Engineer: The target is an archaeal UPF0033 domain-containing protein, possibly just one domain of it. The site spans helix and strand surfaces, and the binder is a nanobody.

Target sequence: MGGEKIDLKPLEENRYELDVRGYSCPYPEVFARRALEKIDSGEILELKLDNKPSCERVPLAVEEEGHECLDVDQLEKALWIIRIRKKIN

Starting nanobody: EVQLVESGGGLVQPGGSLTLSCAASGFTFSFHNMAWYRQAPGKKRELVAGISLIGRTKYMDSVKGRFTISRDNAKNSVYLQMNSLRAEDTAVYYCARVRGIFSGDESEVTSWGQGTLVTVSS

Backbone model:
């Protein structure tokens, strides 16, 4: 778990997906911050989550670092997507 | 279906106050950023104020200190308190659901309300 590589999946047009289902606090926010370090200014990270507490904490964590949380979208009972825009220098 | 319904517009004298309200439905309100835009005759719609899903705010320079955006997630509503109104504030005001609040571009808007007219006149 702690040694797992971040598996960013490119989506088209400067968007990336990271699936962190199966992880609980604080790992989704840790992985989100690491993923945001690997993408360029203004690009979008789509984070897949399976629990509501992480959906509440991740927006706060990424906004604290200057990124912008664009929305939270629940697609299924145990599937949320959080969309985050990497800060622009 | 996403619906944004504005209210509170009307005629007011310069220096007066109005509160605009926007009732949202058809989506999980607390998960989205919201904004007020306005359009004066012959002008492009412009961001007036935005409020993020975590409560961060942004205002256009000409309204800072006079306007206050707020949200009430329990009521699925966003508000714009407008004080010290001026003739140049005359416009149709639109509630909007937005991706981001900091760029101000209309390209950020994912859903528009129908608009409510604010007229500031003697």
């Amino acid at each position: 778990m702690g040694g797992e590589k971040i598996d960013l999946k490119p989506l088209e047009e400067n968007r990336y997906e990271l699936d962190v289902r199966g992880y609980s606090c604080p790992y989704p926010e840790v992985f989100a911050r690491r993923a945001l370090e690997k993408i360029d200014s203004g690009e979008i990270l789509e984070l897949k989550l399976d629990n509501k507490p992480s959906c509440e904490r991740v927006p706060l964590a990424v906004e604290e670092e200057g990124h912008e949380c664009l929305d939270v979208d629940q697609l299924e009972k145990a599937l949320w997507i959080i969309r985050i825009r990497k800060k622009i220098n | 279906e996403v619906q944004l319904v504005e209210s509170g517009g009307g005629l007011v004298q310069p220096g007066g106050s109005l509160t605009l309200s926007c009732a949202a439905s058809g989506f999980t309100f607390s998960f989205h950023n919201m904004a007020w835009y306005r359009q004066a005759p012959g002008k492009k719609r412009e961001l007036v104020a935005g409020i993020s899903l975590i409560g961060r705010t942004k205002y256009m320079d000409s309204v800072k200190g006079r306007f206050t955006i707020s949200r009430d997630n329990a009521k699925n509503s966003v508000y714009l308190q407008m004080n010290s109104l001026r003739a140049e504030d005359t416009a149709v005001y639109y509630c909007a659901r937005v991706r981001g609040i900091f760029s101000g571009d209309e390209s950020e808007v994912t859903s528009w309300g129908q608009g409510t007219l604010v007229t500031v006149s003697s």

Analyst: The structures and outcomes here are all computed predictions, with no experimental check. Numbering is sequential along each chain, rather than by an antibody scheme. The target's helical part presents Pro59, Leu60 and Glu63. Its strands contribute Glu68 through Val72, plus Gln74, Trp80, Arg83 and Arg85. Each variant is compared with the incumbent, the best design so far.

Engineer: What does V98T, in CDR3, do to affinity?

Analyst: Nothing meaningful; predicted affinity holds steady. Valine and the similarly shaped but more polar threonine both only graze target Leu70. The starting design remains the incumbent.

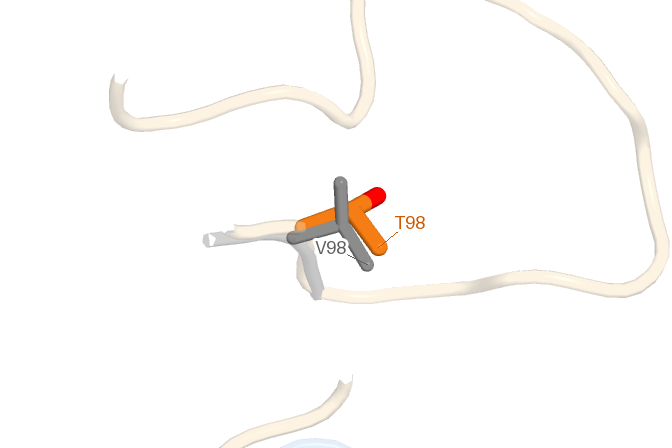
V98T, with the old side chain gray and the new one orange; target residues, blue in these close-ups, are too distant to appear here. In every panel, a dashed line is a polar contact in that particular model; the text goes by what most predictions agree on, which may be fewer bonds.

Engineer: Suppose I introduce R99L, also in CDR3. What happens to binding?

Analyst: Predicted binding increases, and this becomes the incumbent. Arg99 rests against target Leu70, whereas leucine lightly brushes Cys69, Leu70, Asp71 and Arg85. Those contacts don't explain the gain, though removing a positive charge near target Arg85 may help.

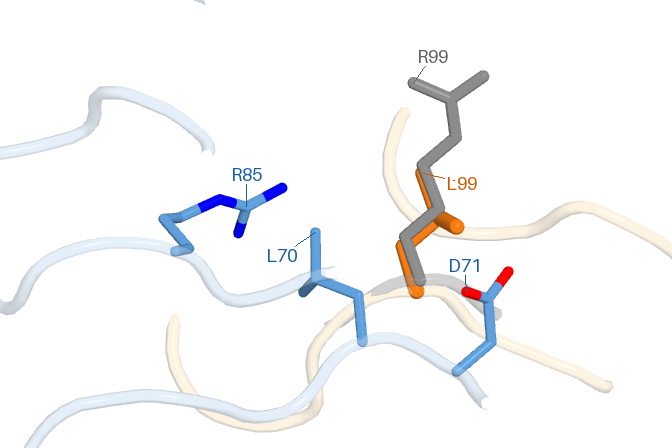
R99L beside target Leu70, Asp71 and Arg85.

Engineer: Tell me if F31Y, in CDR1, compromises binding.

Analyst: It doesn't; it is predicted to strengthen it, and is carried forward. Tyrosine keeps phenylalanine's packing and backbone-to-backbone hydrogen bond with target Val72. It also lies against target Trp80 and hydrogen-bonds to it, so the gain plausibly comes from engaging more of the strand surface.

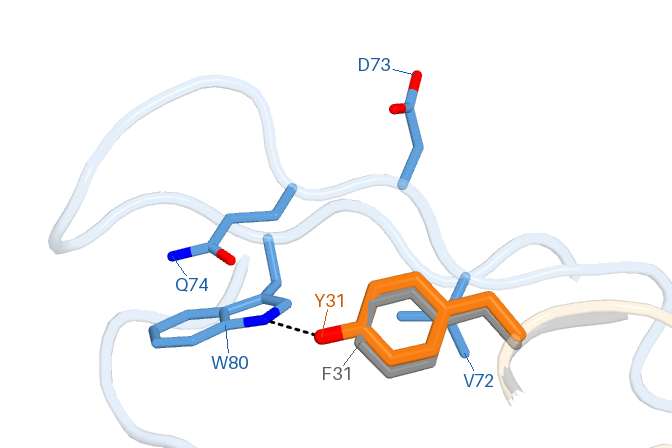
F31Y with target Val72, Gln74 and Trp80.

Engineer: How does F102E, in CDR3, affect affinity?

Analyst: It raises predicted affinity and joins the incumbent. Both residues sit against target Glu68, but glutamate adds a hydrogen bond to it involving the backbone. That may outweigh the expected penalty for bringing negative charges together.

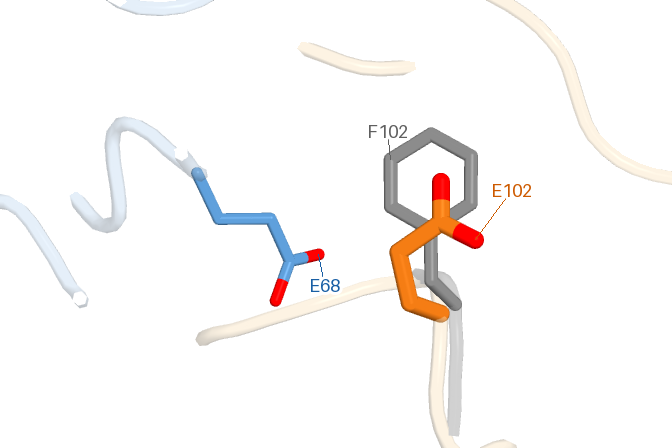
F102E next to target Glu68.

Engineer: If I put I54L into CDR2, what happens?

Analyst: Predicted binding decreases, so Ile54 stays. Either side chain meets target Pro59, Leu60 and Glu63. With leucine, however, binder Leu53 loses its packing against Pro59, and binder Tyr31 its hydrogen bond to Trp80. Moving the side chain's branch point may disturb how the neighbouring loops sit.

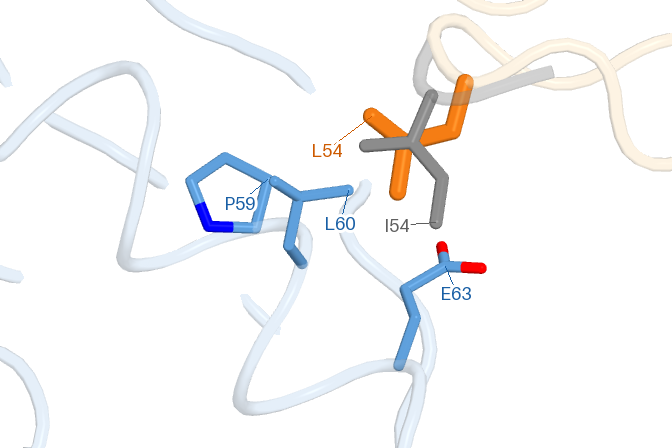
I54L with target Pro59, Leu60 and Glu63.

Engineer: Do Y31L and L53I together compromise binding?

Analyst: Yes, predicted binding falls sharply, and neither is kept. In CDR1, Leu31 still contacts target Val72 but loses the backbone hydrogen bond and the interactions with Trp80. In CDR2, Ile53 retains target Asp71 but gives up Pro59 and Cys69. This variant can't apportion the damage between the substitutions.

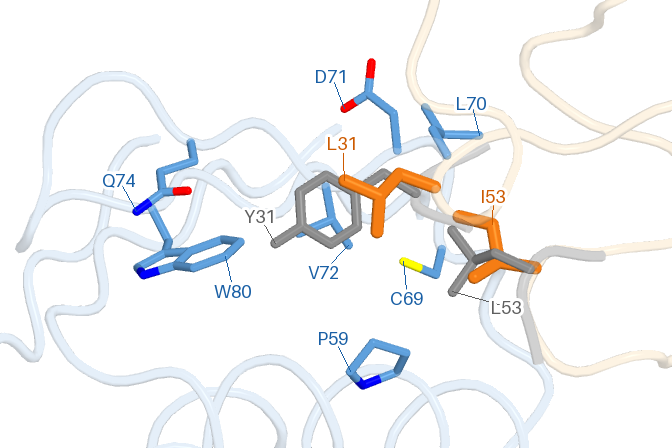
Y31L and L53I with target residues including Pro59, Cys69, Asp71, Val72 and Trp80.

Engineer: What does I101R, in CDR3, do to affinity?

Analyst: It lowers predicted affinity, so the incumbent stands. Arginine preserves isoleucine's backbone hydrogen bond to target Glu68 and adds salt bridges to Glu63 and Glu68. Binder Leu99 also settles against target Leu70, but binder Glu102 loses its hydrogen bond to Glu68. The new contacts may not repay that loss and the cost of stripping water from charged groups.

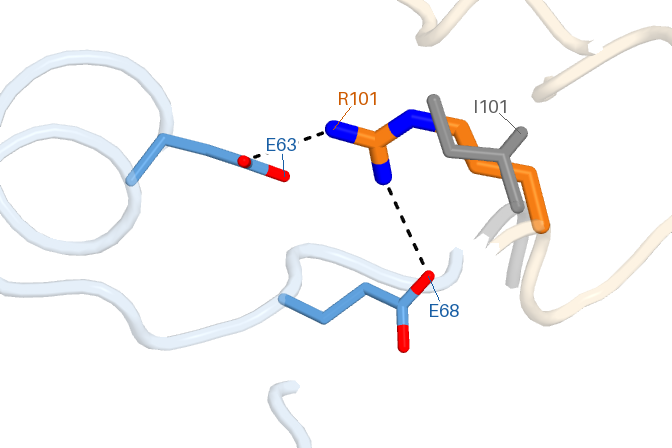
I101R with target Glu63 and Glu68.

Engineer: Say I combine S52A and I54V in CDR2. What happens to binding?

Analyst: Modelled binding increases, and both enter the incumbent. Ala52, like serine, hardly reaches target Glu63, while Val54 covers the same helical residues as isoleucine. Binder Arg56 gains a salt bridge to target Glu68, and binder Asn33 loses a hydrogen bond to target Leu70's backbone. Smaller side chains may let the loop seat better, but neither substitution can be credited alone.

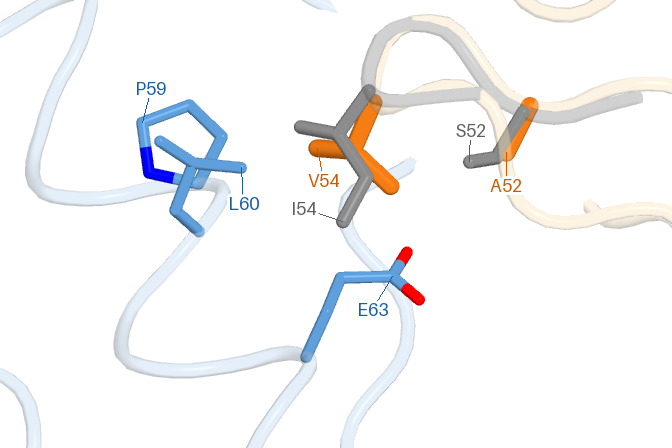
S52A and I54V with target Pro59, Leu60 and Glu63.

Engineer: Tell me whether E108Y, in CDR3, weakens binding.

Analyst: It does in the prediction, so Glu108 stays. Tyrosine leans against target Arg85, where glutamate forms a salt bridge. Charge pairing seems more valuable here, even though binder Asn33 regains its hydrogen bond to target Leu70.

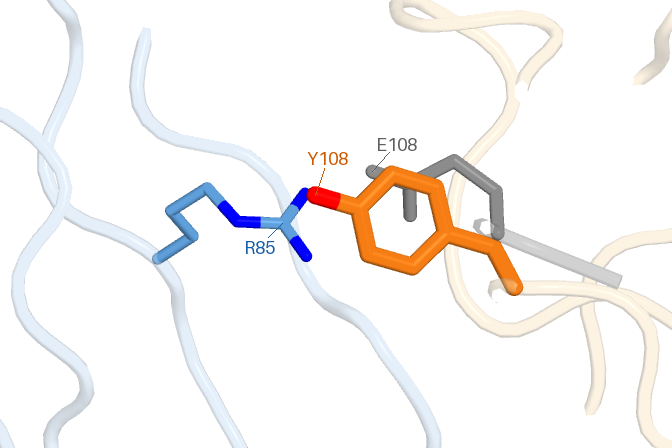
E108Y beside target Arg85.

Engineer: What is the effect of L53A on affinity?

Analyst: A large predicted drop, so it is set aside. Leu53 spans target Pro59 on the helix and Cys69 and Asp71 on the strand. Alanine makes no lasting contact, probably leaving the space between them unfilled.

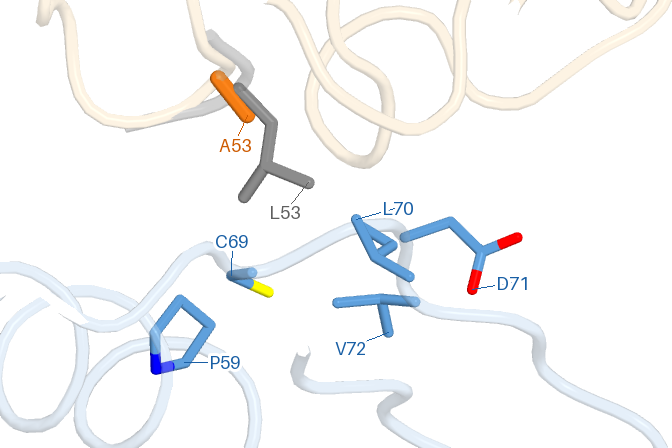
L53A with target Pro59 and Cys69 through Val72.

Engineer: Suppose I introduce D105S in CDR3. What happens?

Analyst: Predicted binding stays put, as does the incumbent. Neither aspartate nor serine keeps contact with the target, so this charge appears to matter little.

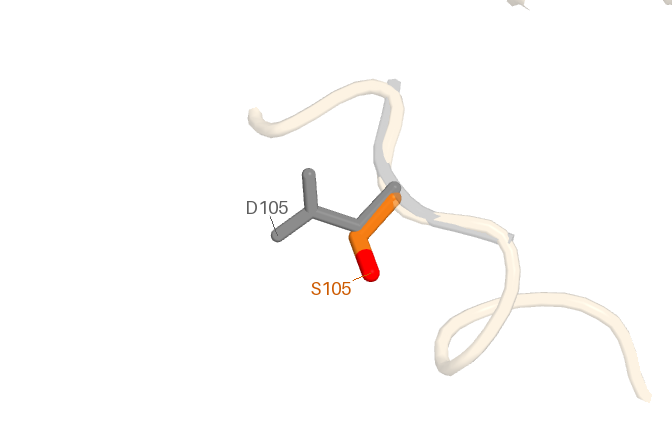
D105S, with no target residue near enough to draw.

Engineer: Tell me if I101K compromises binding.

Analyst: Yes, computed binding is weaker, and Ile101 stays. The backbone hydrogen bond to target Glu68 survives, but lysine adds no salt bridge, and binder Arg56 loses its own to Glu68. As with arginine, a positive charge here seems to disrupt other contacts with that glutamate.

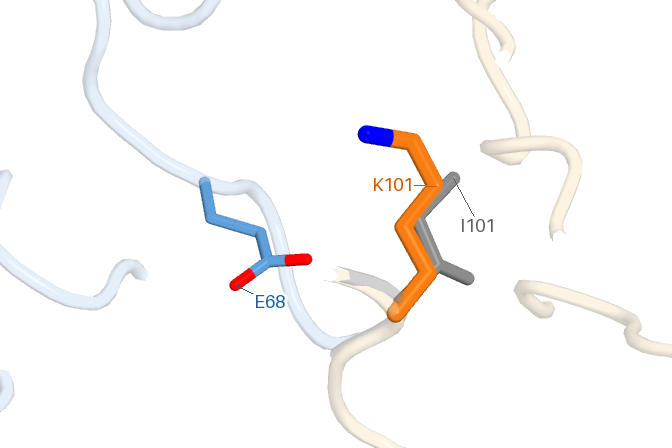
I101K next to target Glu68.

Engineer: What does L53V do to affinity?

Analyst: It greatly lowers predicted affinity, so Leu53 remains. Valine is hydrophobic too, yet holds none of leucine's contacts with target Pro59, Cys69 or Asp71. This position apparently needs leucine's reach and shape.

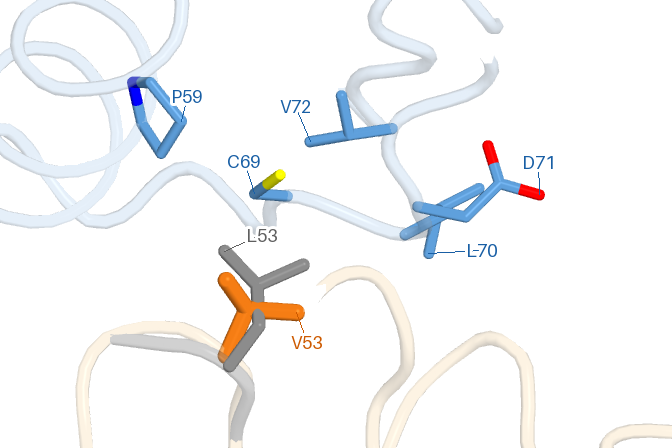
L53V with target Pro59 and Cys69 through Val72.

Engineer: If I introduce A52K, how does binding respond?

Analyst: It is predicted to decrease, and Ala52 is retained. Where alanine only skims target Glu63, lysine presses against Glu63 and Glu68 and forms salt bridges with them. Binder Arg56 loses its bridge to Glu68 and gains a hydrogen bond to Glu63's backbone. Lysine may be competing for acidic partners that arginine already serves.

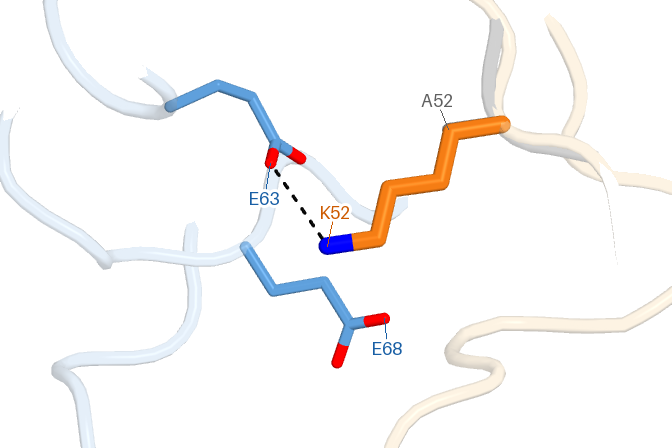
A52K with target Glu63 and Glu68.

Engineer: Does S30E, in CDR1, compromise binding?

Analyst: No, predicted binding is about the same, and the incumbent is unchanged. Neither residue steadily touches the target. Binder Tyr31 loses its hydrogen bond to target Trp80, which suggests that this bond alone isn't decisive.

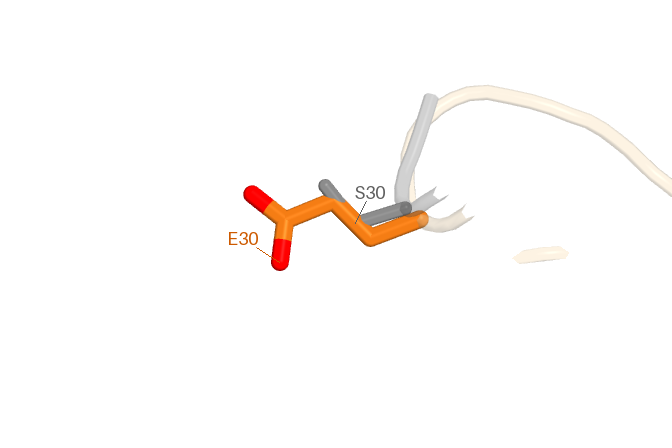
S30E, with no target residue close enough to show.

Engineer: What does Y31A do to affinity?

Analyst: It lowers predicted affinity, so Tyr31 stays. Alanine keeps the backbone hydrogen bond and packing with target Val72, which binder Leu53 now also contacts, but loses Trp80 altogether. That points to tyrosine's packing against the tryptophan as a useful contribution.

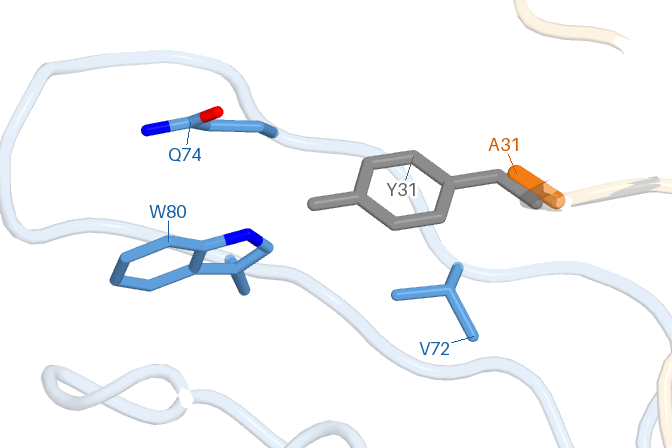
Y31A with target Val72, Gln74 and Trp80.

Engineer: Which design is best overall?

Analyst: The one carrying F31Y, S52A, I54V, R99L and F102E. It is predicted to bind far better than the start, with a confidently modelled interface.

Its sequence: EVQLVESGGGLVQPGGSLTLSCAASGFTFSYHNMAWYRQAPGKKRELVAGIALVGRTKYMDSVKGRFTISRDNAKNSVYLQMNSLRAEDTAVYYCARVLGIESGDESEVTSWGQGTLVTVSS

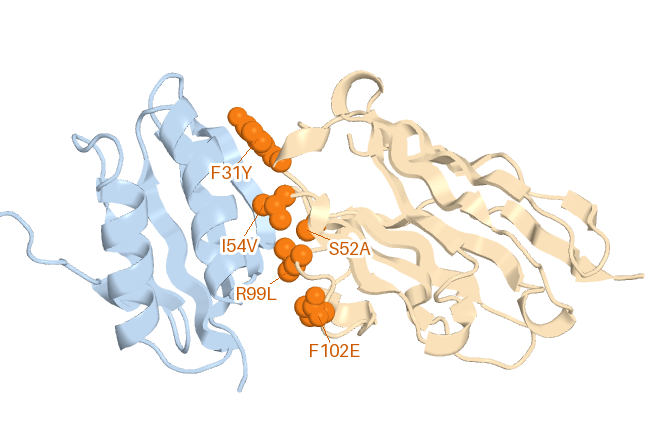
The whole final complex, with the target pale blue, the binder pale orange and side chains that differ from the start as orange spheres.

Engineer: So what does this target want from a binder?

Analyst: The predictions favor, above all, leucine at binder position 53, reaching between the target's helix and strand. They also favor Tyr31, pairing with target Val72's backbone and lying against Trp80, and the compact combination of Ala52 and Val54 by the helix. Binder His32 and Asn33 contact target Asp71 and Cys69, though no variant tests them.

In CDR3, they favor Leu99 against target Leu70, with Ile101 and Glu102 making backbone hydrogen bonds to target Glu68. The charge pairs to preserve are binder Arg56 with target Glu63 and Glu68, and binder Glu108 with target Arg85.

They argue against shortening 53 or 31, leucine at 54, tyrosine at 108, and positive charges at 52 or 101, where even new salt bridges come with lost contacts nearby and weaker predicted binding.